Substitutions in a Nanobody Designed Against a Methylotenera Antitoxin-Domain Protein

The target is an antitoxin Xre/MbcA/ParS-like toxin-binding domain-containing protein from Methylotenera sp., possibly just one domain of it.

Target sequence: MPTEFESTIQFKQLRTLAVETFGSESKADQWLNTFHISLSGTPLSVAETSTGMIEVKKILNAIGYGGVA

Starting nanobody sequence: DVQLVESGGGLVQPGGSLRLSCAYSGSGYRILIVDWYRQAPGKERELVAGITYRSSGGADSTNYADSVKGRFTISRDSAKNTVYLQMNSLKPEDTAVYYCNALAARGIFAGEYWGQGTQVTVSS

The site is helical, comprising one stretch of the target from I9 to E20 and another from I54 to Y65. The binder's framework and CDR2 meet the first stretch, CDR3 meets the second, and CDR1 touches both. Residues are numbered sequentially along each chain, not by an antibody scheme.

Every binding outcome here comes from a computed assessment of the interface, and the structures too are predicted, not measured. Each trial makes substitutions in the working design, the best binder so far, and is compared with it.

Trial 1. With R30→N + A110→T in place, the target is predicted to be engaged far worse than by the starting design. R30 in CDR1 hydrogen-bonds to target N61, and A110 in CDR3 packs against the same residue. Asparagine has less reach than arginine and threonine is bulkier than alanine, so either could disturb this spot. The variant yields no reliable pose in which to check.

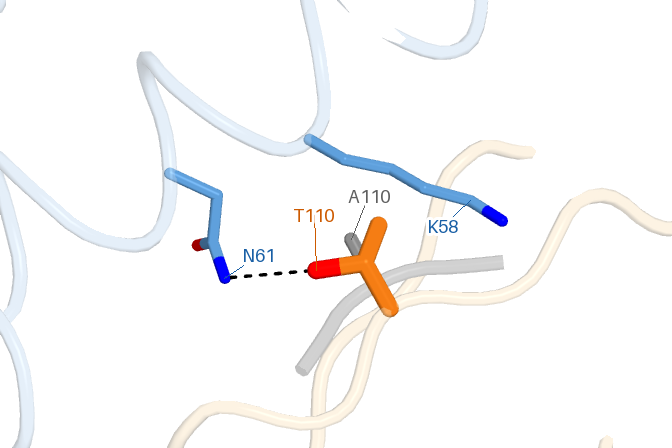
A110→T beside target K58 and N61, with the old side chain gray, the new one orange and target residues blue. These views use one predicted model apiece and draw its polar contacts as dashes; a bond that most other predictions lack is treated as absent in the text.

Trial 2. In the Y53→F + E112→N variant, the binder's modelled hold on the target is much weaker. Y53 in CDR2 makes no consistent contact, whereas E112 in CDR3 lies against target I54. Shortening E112 and removing its charge is the more direct change to the interface, but the complex is too uncertain to show which substitution matters.

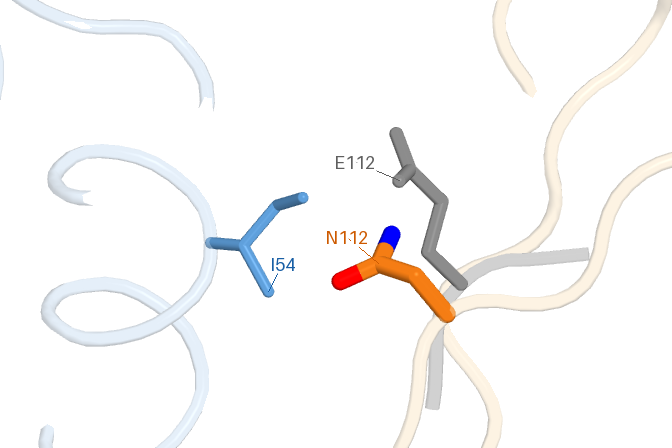
E112→N beside target I54.

Trial 3. The T52→Y + S55→Y pair sharply reduces predicted affinity for the target. In CDR2, T52 packs against target T16 and S55 hydrogen-bonds to target E20. Two aromatic rings in place of small side chains may crowd this helix, although no dependable placement of the binder emerges to confirm it.

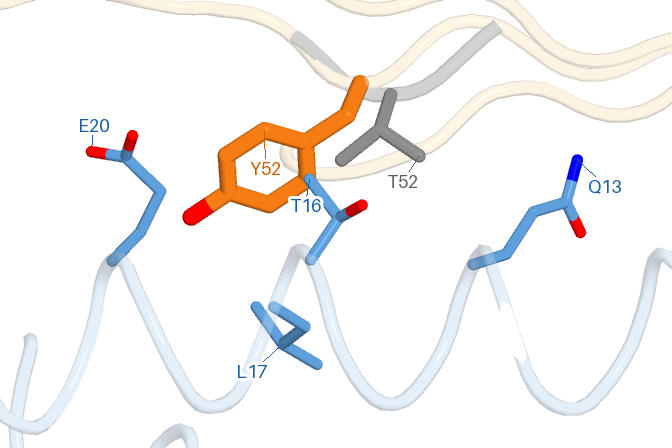
T52→Y with target Q13, T16, L17 and E20.

Trial 4. G107→V + E112→R greatly weakens binding in the model. The backbone of G107 in CDR3 hydrogen-bonds to target N61, and valine may restrict the loop shape that permits this. Arginine at 112 reverses a charge near target K57, which could be repulsive. Both explanations are tentative because the binding geometry is unresolved.

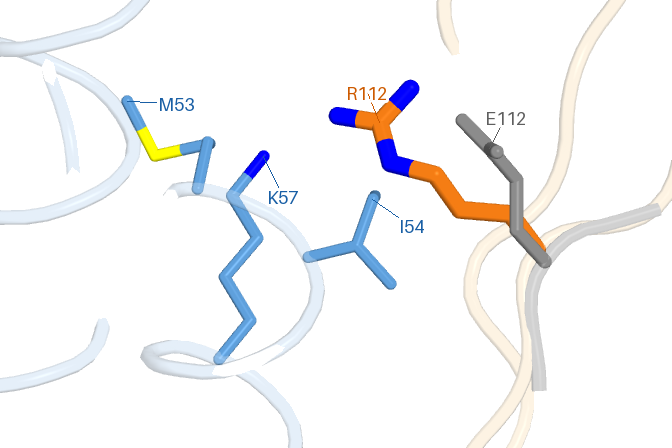
E112→R, laid onto the earlier design's pose, with target M53, I54 and K57.

Trial 5. A105→H + I108→S is expected to weaken binding severely. In CDR3, A105 only grazes target N61, while I108 bonds to it through the backbone and packs against target A62 and Y65. Serine would remove most of that nonpolar surface, and histidine adds bulk nearby. No trustworthy pose results, and the starting design remains the working design.

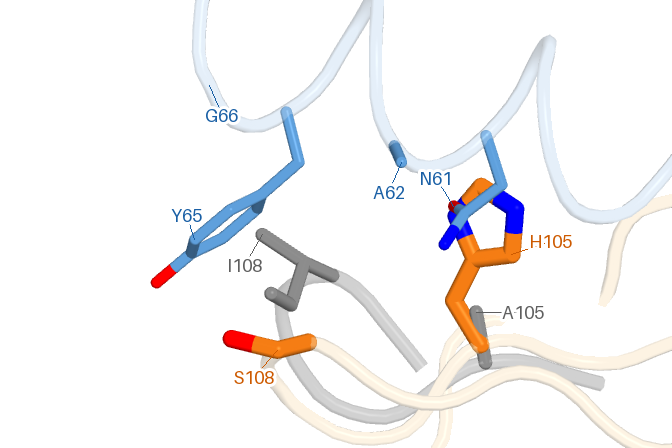
I108→S and A105→H, laid onto the earlier design's pose, with target N61, A62, Y65 and G66.

Trial 6. For D35→N + S55→R, the model expects binding to rise substantially. N35 in CDR1 keeps the hydrogen bond that aspartate makes to target Q13, now without a negative charge. R55 bonds to target E20 through the backbone, with no salt bridge. Elsewhere, binder I33 and T52 gain packing on target L17, and framework N63 on target K12. The pair may let the binder sit more closely against this helix, though neither substitution can be credited alone. Both enter the working design.

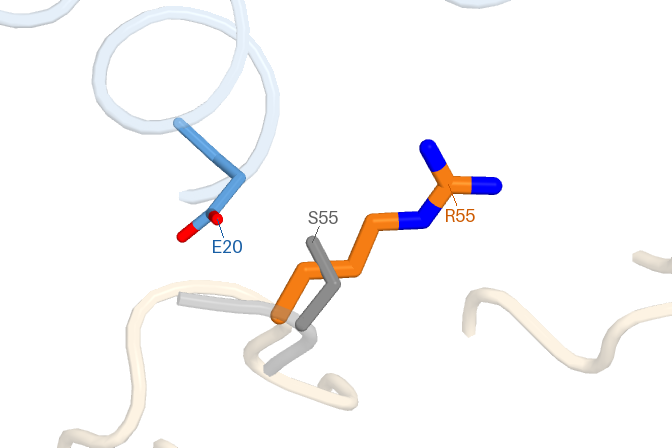
S55→R beside target E20.

Trial 7. With T52→I + I108→P in place, the modelled target is engaged worse than by the working design. I52 adds target Q13 to its contacts with T16 and L17, but P108 loses steady contact with target N61, A62 and Y65. The new packing of binder I33 on L17 and binder N63 on K12 also disappears. These losses probably outweigh the one added contact.

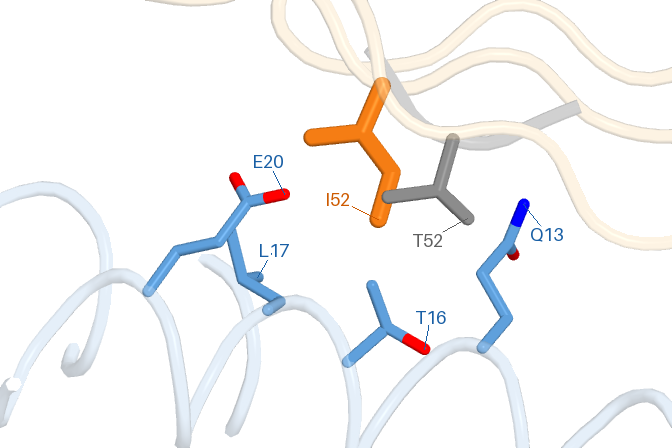
T52→I with target Q13, T16, L17 and E20.

Trial 8. In the S56→T + G107→P variant, the binder's predicted hold is far weaker. T56 in CDR2 forms a hydrogen bond to target E20, which serine was only brushing. P107 packs against target Y65, but binder positions 30, 107 and 108 all lose their hydrogen bonds to target N61, and binder I33 leaves target K57. Proline is rigid and lacks an amide hydrogen, so it plausibly upsets the backbone arrangement around N61.

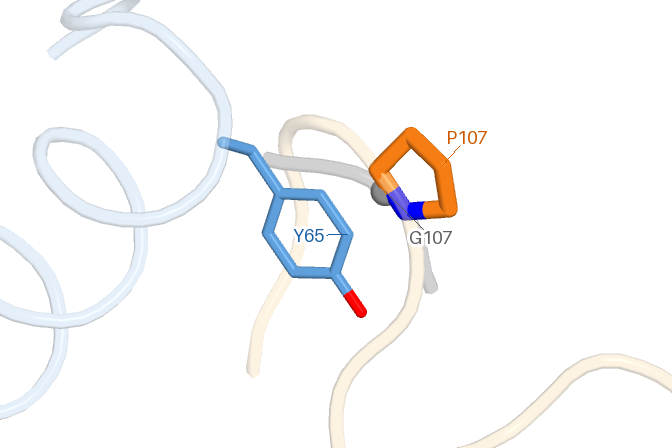
G107→P beside target Y65.

Trial 9. The L103→M + I108→L pair enhances predicted affinity for the target. M103 in CDR3 packs against target K57 as leucine does, and L108 preserves the backbone bond to target N61 and the packing on A62 and Y65. Binder N63 loses its contact with target K12. The contacts do not explain the gain, though the new hydrophobic shapes may fit better. Both substitutions are carried forward.

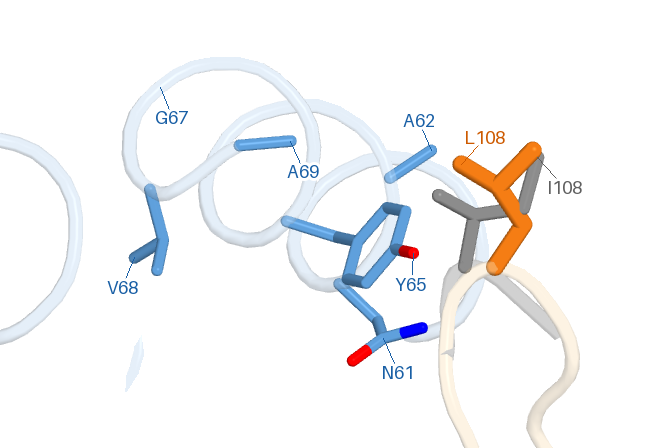
I108→L with target N61, A62, Y65, G67, V68 and A69.

Trial 10. A105→S + L108→P markedly weakens computed binding. S105, like alanine, hardly reaches target N61. P108 retains the backbone bond to N61 and the packing on target Y65, but gives up target A62. Binder R55 gains a hydrogen bond to the backbone of target E20 and binder N63 regains target K12, yet these do not compensate. Proline's compact ring probably covers this patch less well than leucine.

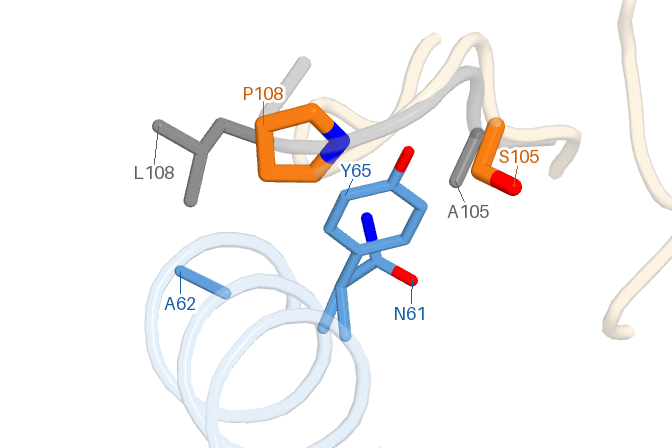
L108→P and A105→S with target N61, A62 and Y65.

Trial 11. N35→D + L108→P is expected to weaken binding greatly, and the binder cannot be placed with confidence. Aspartate restores a negative charge at the position that bonds to target Q13, while proline removes the leucine lying on target A62 and Y65. With both changed, the trial cannot show what the charge alone costs.

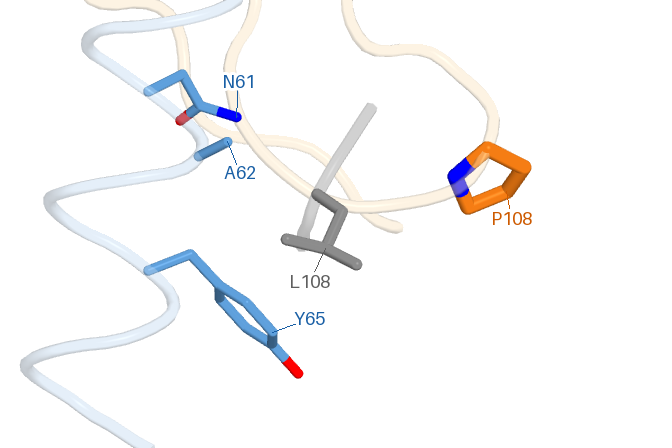
L108→P, laid onto the earlier design's pose, with target N61, A62 and Y65.

Trial 12. For G107→M + E112→V, the model expects binding to fall. M107 keeps the backbone bond to target N61 and adds packing on target Y65, V112 still lies against target I54, and binder M103 gains target K58. The contacts therefore do not account for the decline. Losing glycine's flexibility or glutamate's charge near the target's lysines may carry a cost.

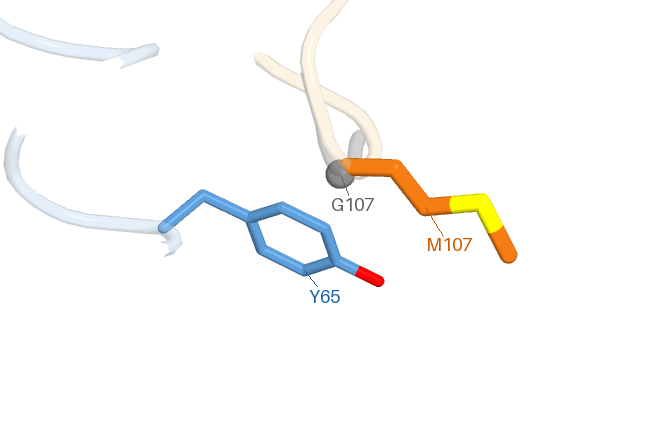
G107→M beside target Y65.

Trial 13. With Y29→F + L108→P in place, predicted engagement of the target is far poorer, and no credible pose is found. Y29 in CDR1 has no persistent target contact and loses only a hydroxyl group. The likelier cause is the loss of leucine from target A62 and Y65, though an indirect effect on CDR1 cannot be excluded.

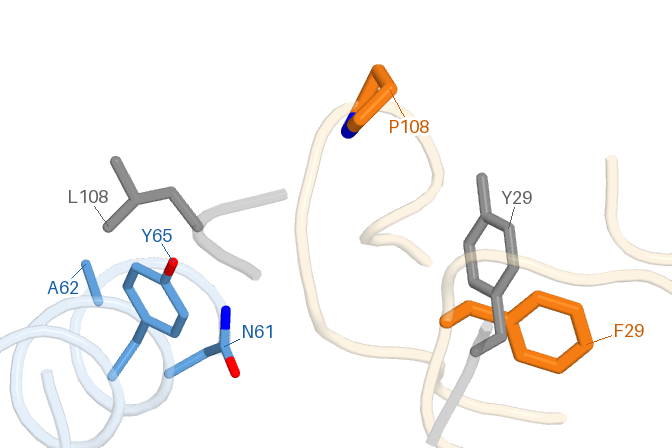
L108→P and Y29→F, laid onto the earlier design's pose, with target N61, A62 and Y65.

Trial 14. In the T52→G + L108→P variant, the computed hold on the target is much weaker. Glycine removes the side chain that packs on target T16 and L17, while proline alters the CDR3 contact with target A62 and Y65. Both helical stretches probably lose packing, although the resulting complex is too uncertain to inspect.

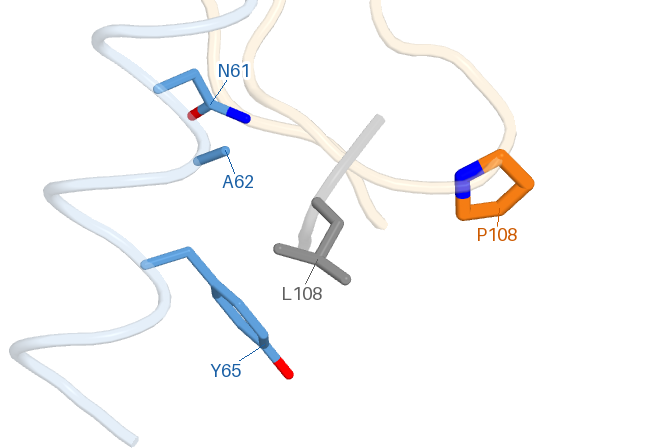
L108→P, laid onto the earlier design's pose, with target N61, A62 and Y65.

Trial 15. The M103→L + L108→P pair strongly reduces modelled affinity. L103 still packs against target K57, but P108 has no lasting contact with the target. The visible loss is thus at 108, consistent with that position needing a longer hydrophobic side chain to hold CDR3 against the helix.

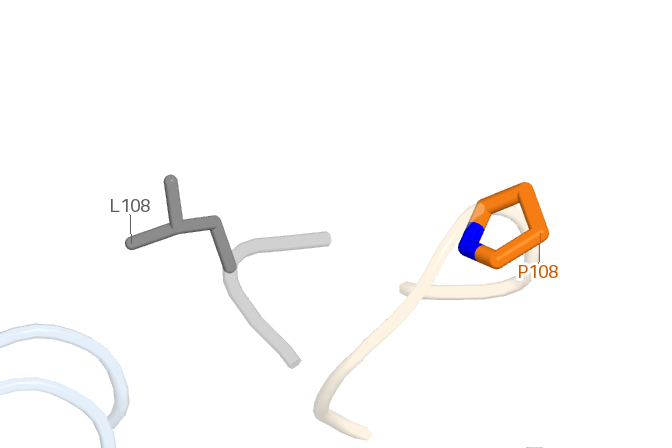
L108→P, with the old binder laid onto the new pose and no target residue close enough to be drawn.

Trial 16. G50→D + R55→H drastically weakens predicted binding. In the working design, G50 in CDR2 only skims target Q13, and R55 now only skims target E20. Aspartate puts bulk and charge where there was no side chain, and histidine gives up most of the positive charge near E20. Either could be harmful, but no well-defined pose is available to tell.

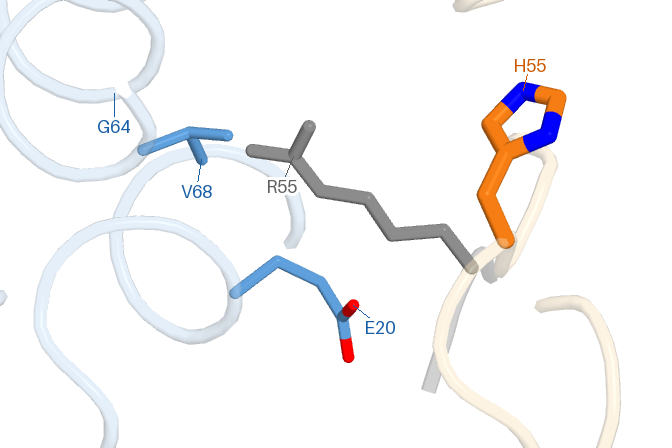
R55→H, laid onto the earlier design's pose, with target E20, G64 and V68.

Trial 17. A105→T + L108→M is expected to weaken binding. M108 keeps all of leucine's contacts, and T105 now packs against target N61, while binder R30 loses its hydrogen bond to that residue. Binder S56 gains a backbone bond to target E20, and binder N63 packs on target K12. This mixed picture gives no clear cause, and the working design keeps A105 and L108.

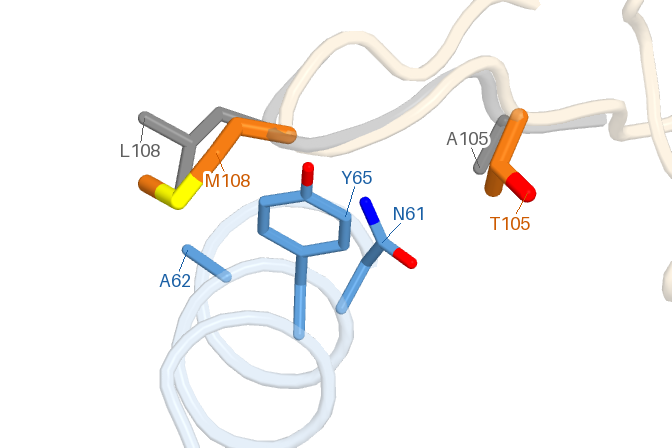
L108→M and A105→T with target N61, A62 and Y65.

Trial 18. For R54→S + G107→P, the model expects binding to fall steeply. Binder R54 in CDR2 packs against target E20 and forms a salt bridge with it, whereas serine scarcely reaches it. P107 again trades its backbone bond to target N61 for packing on Y65, and binder L108 loses its contacts with N61, A62 and Y65. The disruption on both sides of the site probably explains the size of the fall.

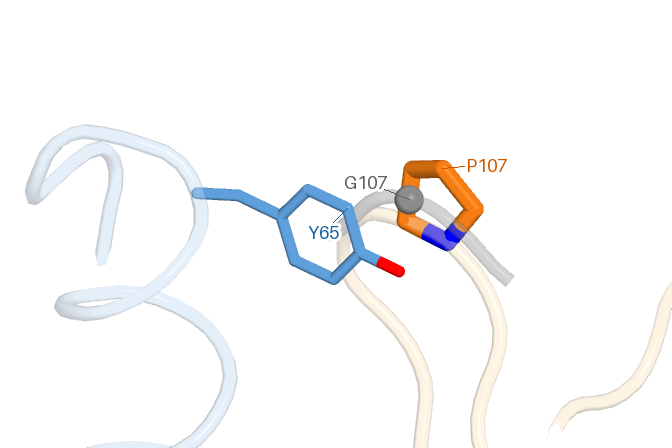
G107→P beside target Y65.

Trial 19. With I51→N + M103→W in place, the target is predicted to be engaged better than by the working design. Methionine packs only on target K57, whereas W103 spreads across target I54, K57 and K58. A broad indole ring suits an isoleucine flanked by the aliphatic stems of lysines. N51 in CDR2, like isoleucine, barely meets target Q13, so tryptophan is the likelier source of the gain, though it is not tested alone. Binder S56 gains a backbone bond to target E20 and binder N63 packs on target K12, while binder R30 loses target N61 and binder T52 loses target L17. Both substitutions are kept.

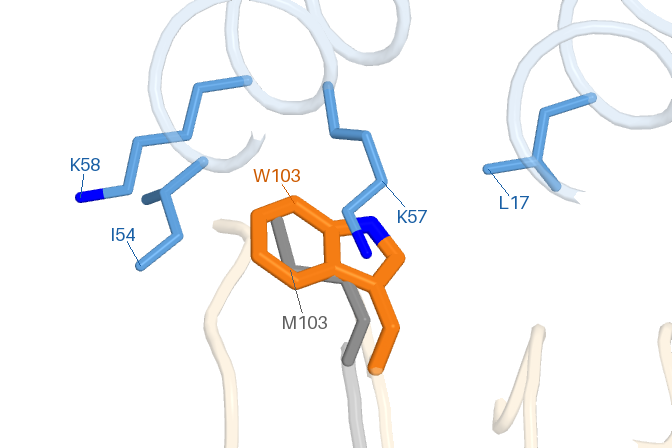
M103→W with target L17, I54, K57 and K58.

The design from trial 19 is the best overall. It differs from the start by D35→N + I51→N + S55→R + L103→W + I108→L, has a confidently modelled interface, and is predicted to bind far better.

Final nanobody sequence: DVQLVESGGGLVQPGGSLRLSCAYSGSGYRILIVNWYRQAPGKERELVAGNTYRRSGGADSTNYADSVKGRFTISRDSAKNTVYLQMNSLKPEDTAVYYCNAWAARGLFAGEYWGQGTQVTVSS

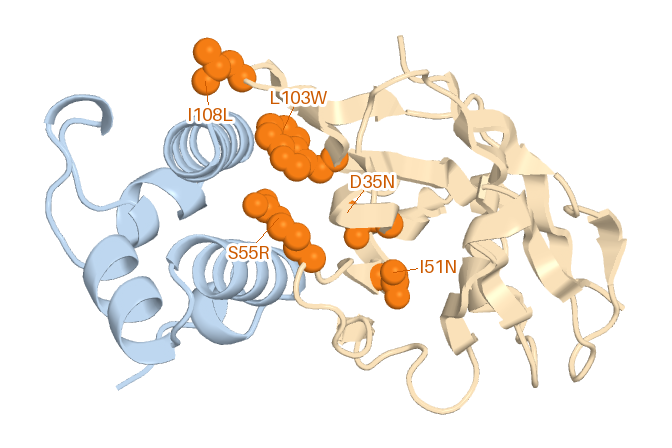
The whole final complex, with the target pale blue, the binder pale orange and the side chains that differ from the start as orange spheres.

Because every trial changes two residues, the preferences at single positions are inferences. On the target's I54 to Y65 stretch, the predictions favor a broad aromatic side chain at binder 103 to cover I54, K57 and K58, and a branched hydrophobe such as leucine at 108 to cover A62 and Y65. They favor glycine at 107, whose backbone joins that of 108 in bonding to target N61, with small alanines at 105 and 110.

On the I9 to E20 stretch, the predictions favor a neutral hydrogen-bonding side chain at binder 35 for target Q13, and arginines at 54 and 55 with serine at 56 around target E20. Packing comes from binder I33 on Q13 and L17, binder T52 on T16, and framework L47 and N63 on the target's I9, Q10 and K12.

The predictions most consistently disfavor variants with proline at binder 107 or 108. Variants that put serine at 54 or 108, tyrosine or glycine at 52, or aspartate at 50, or that replace E112, also fare worse. An added contact is no guarantee of better predicted binding, particularly when it comes at the expense of the backbone bonds to target N61 or the packing beside them.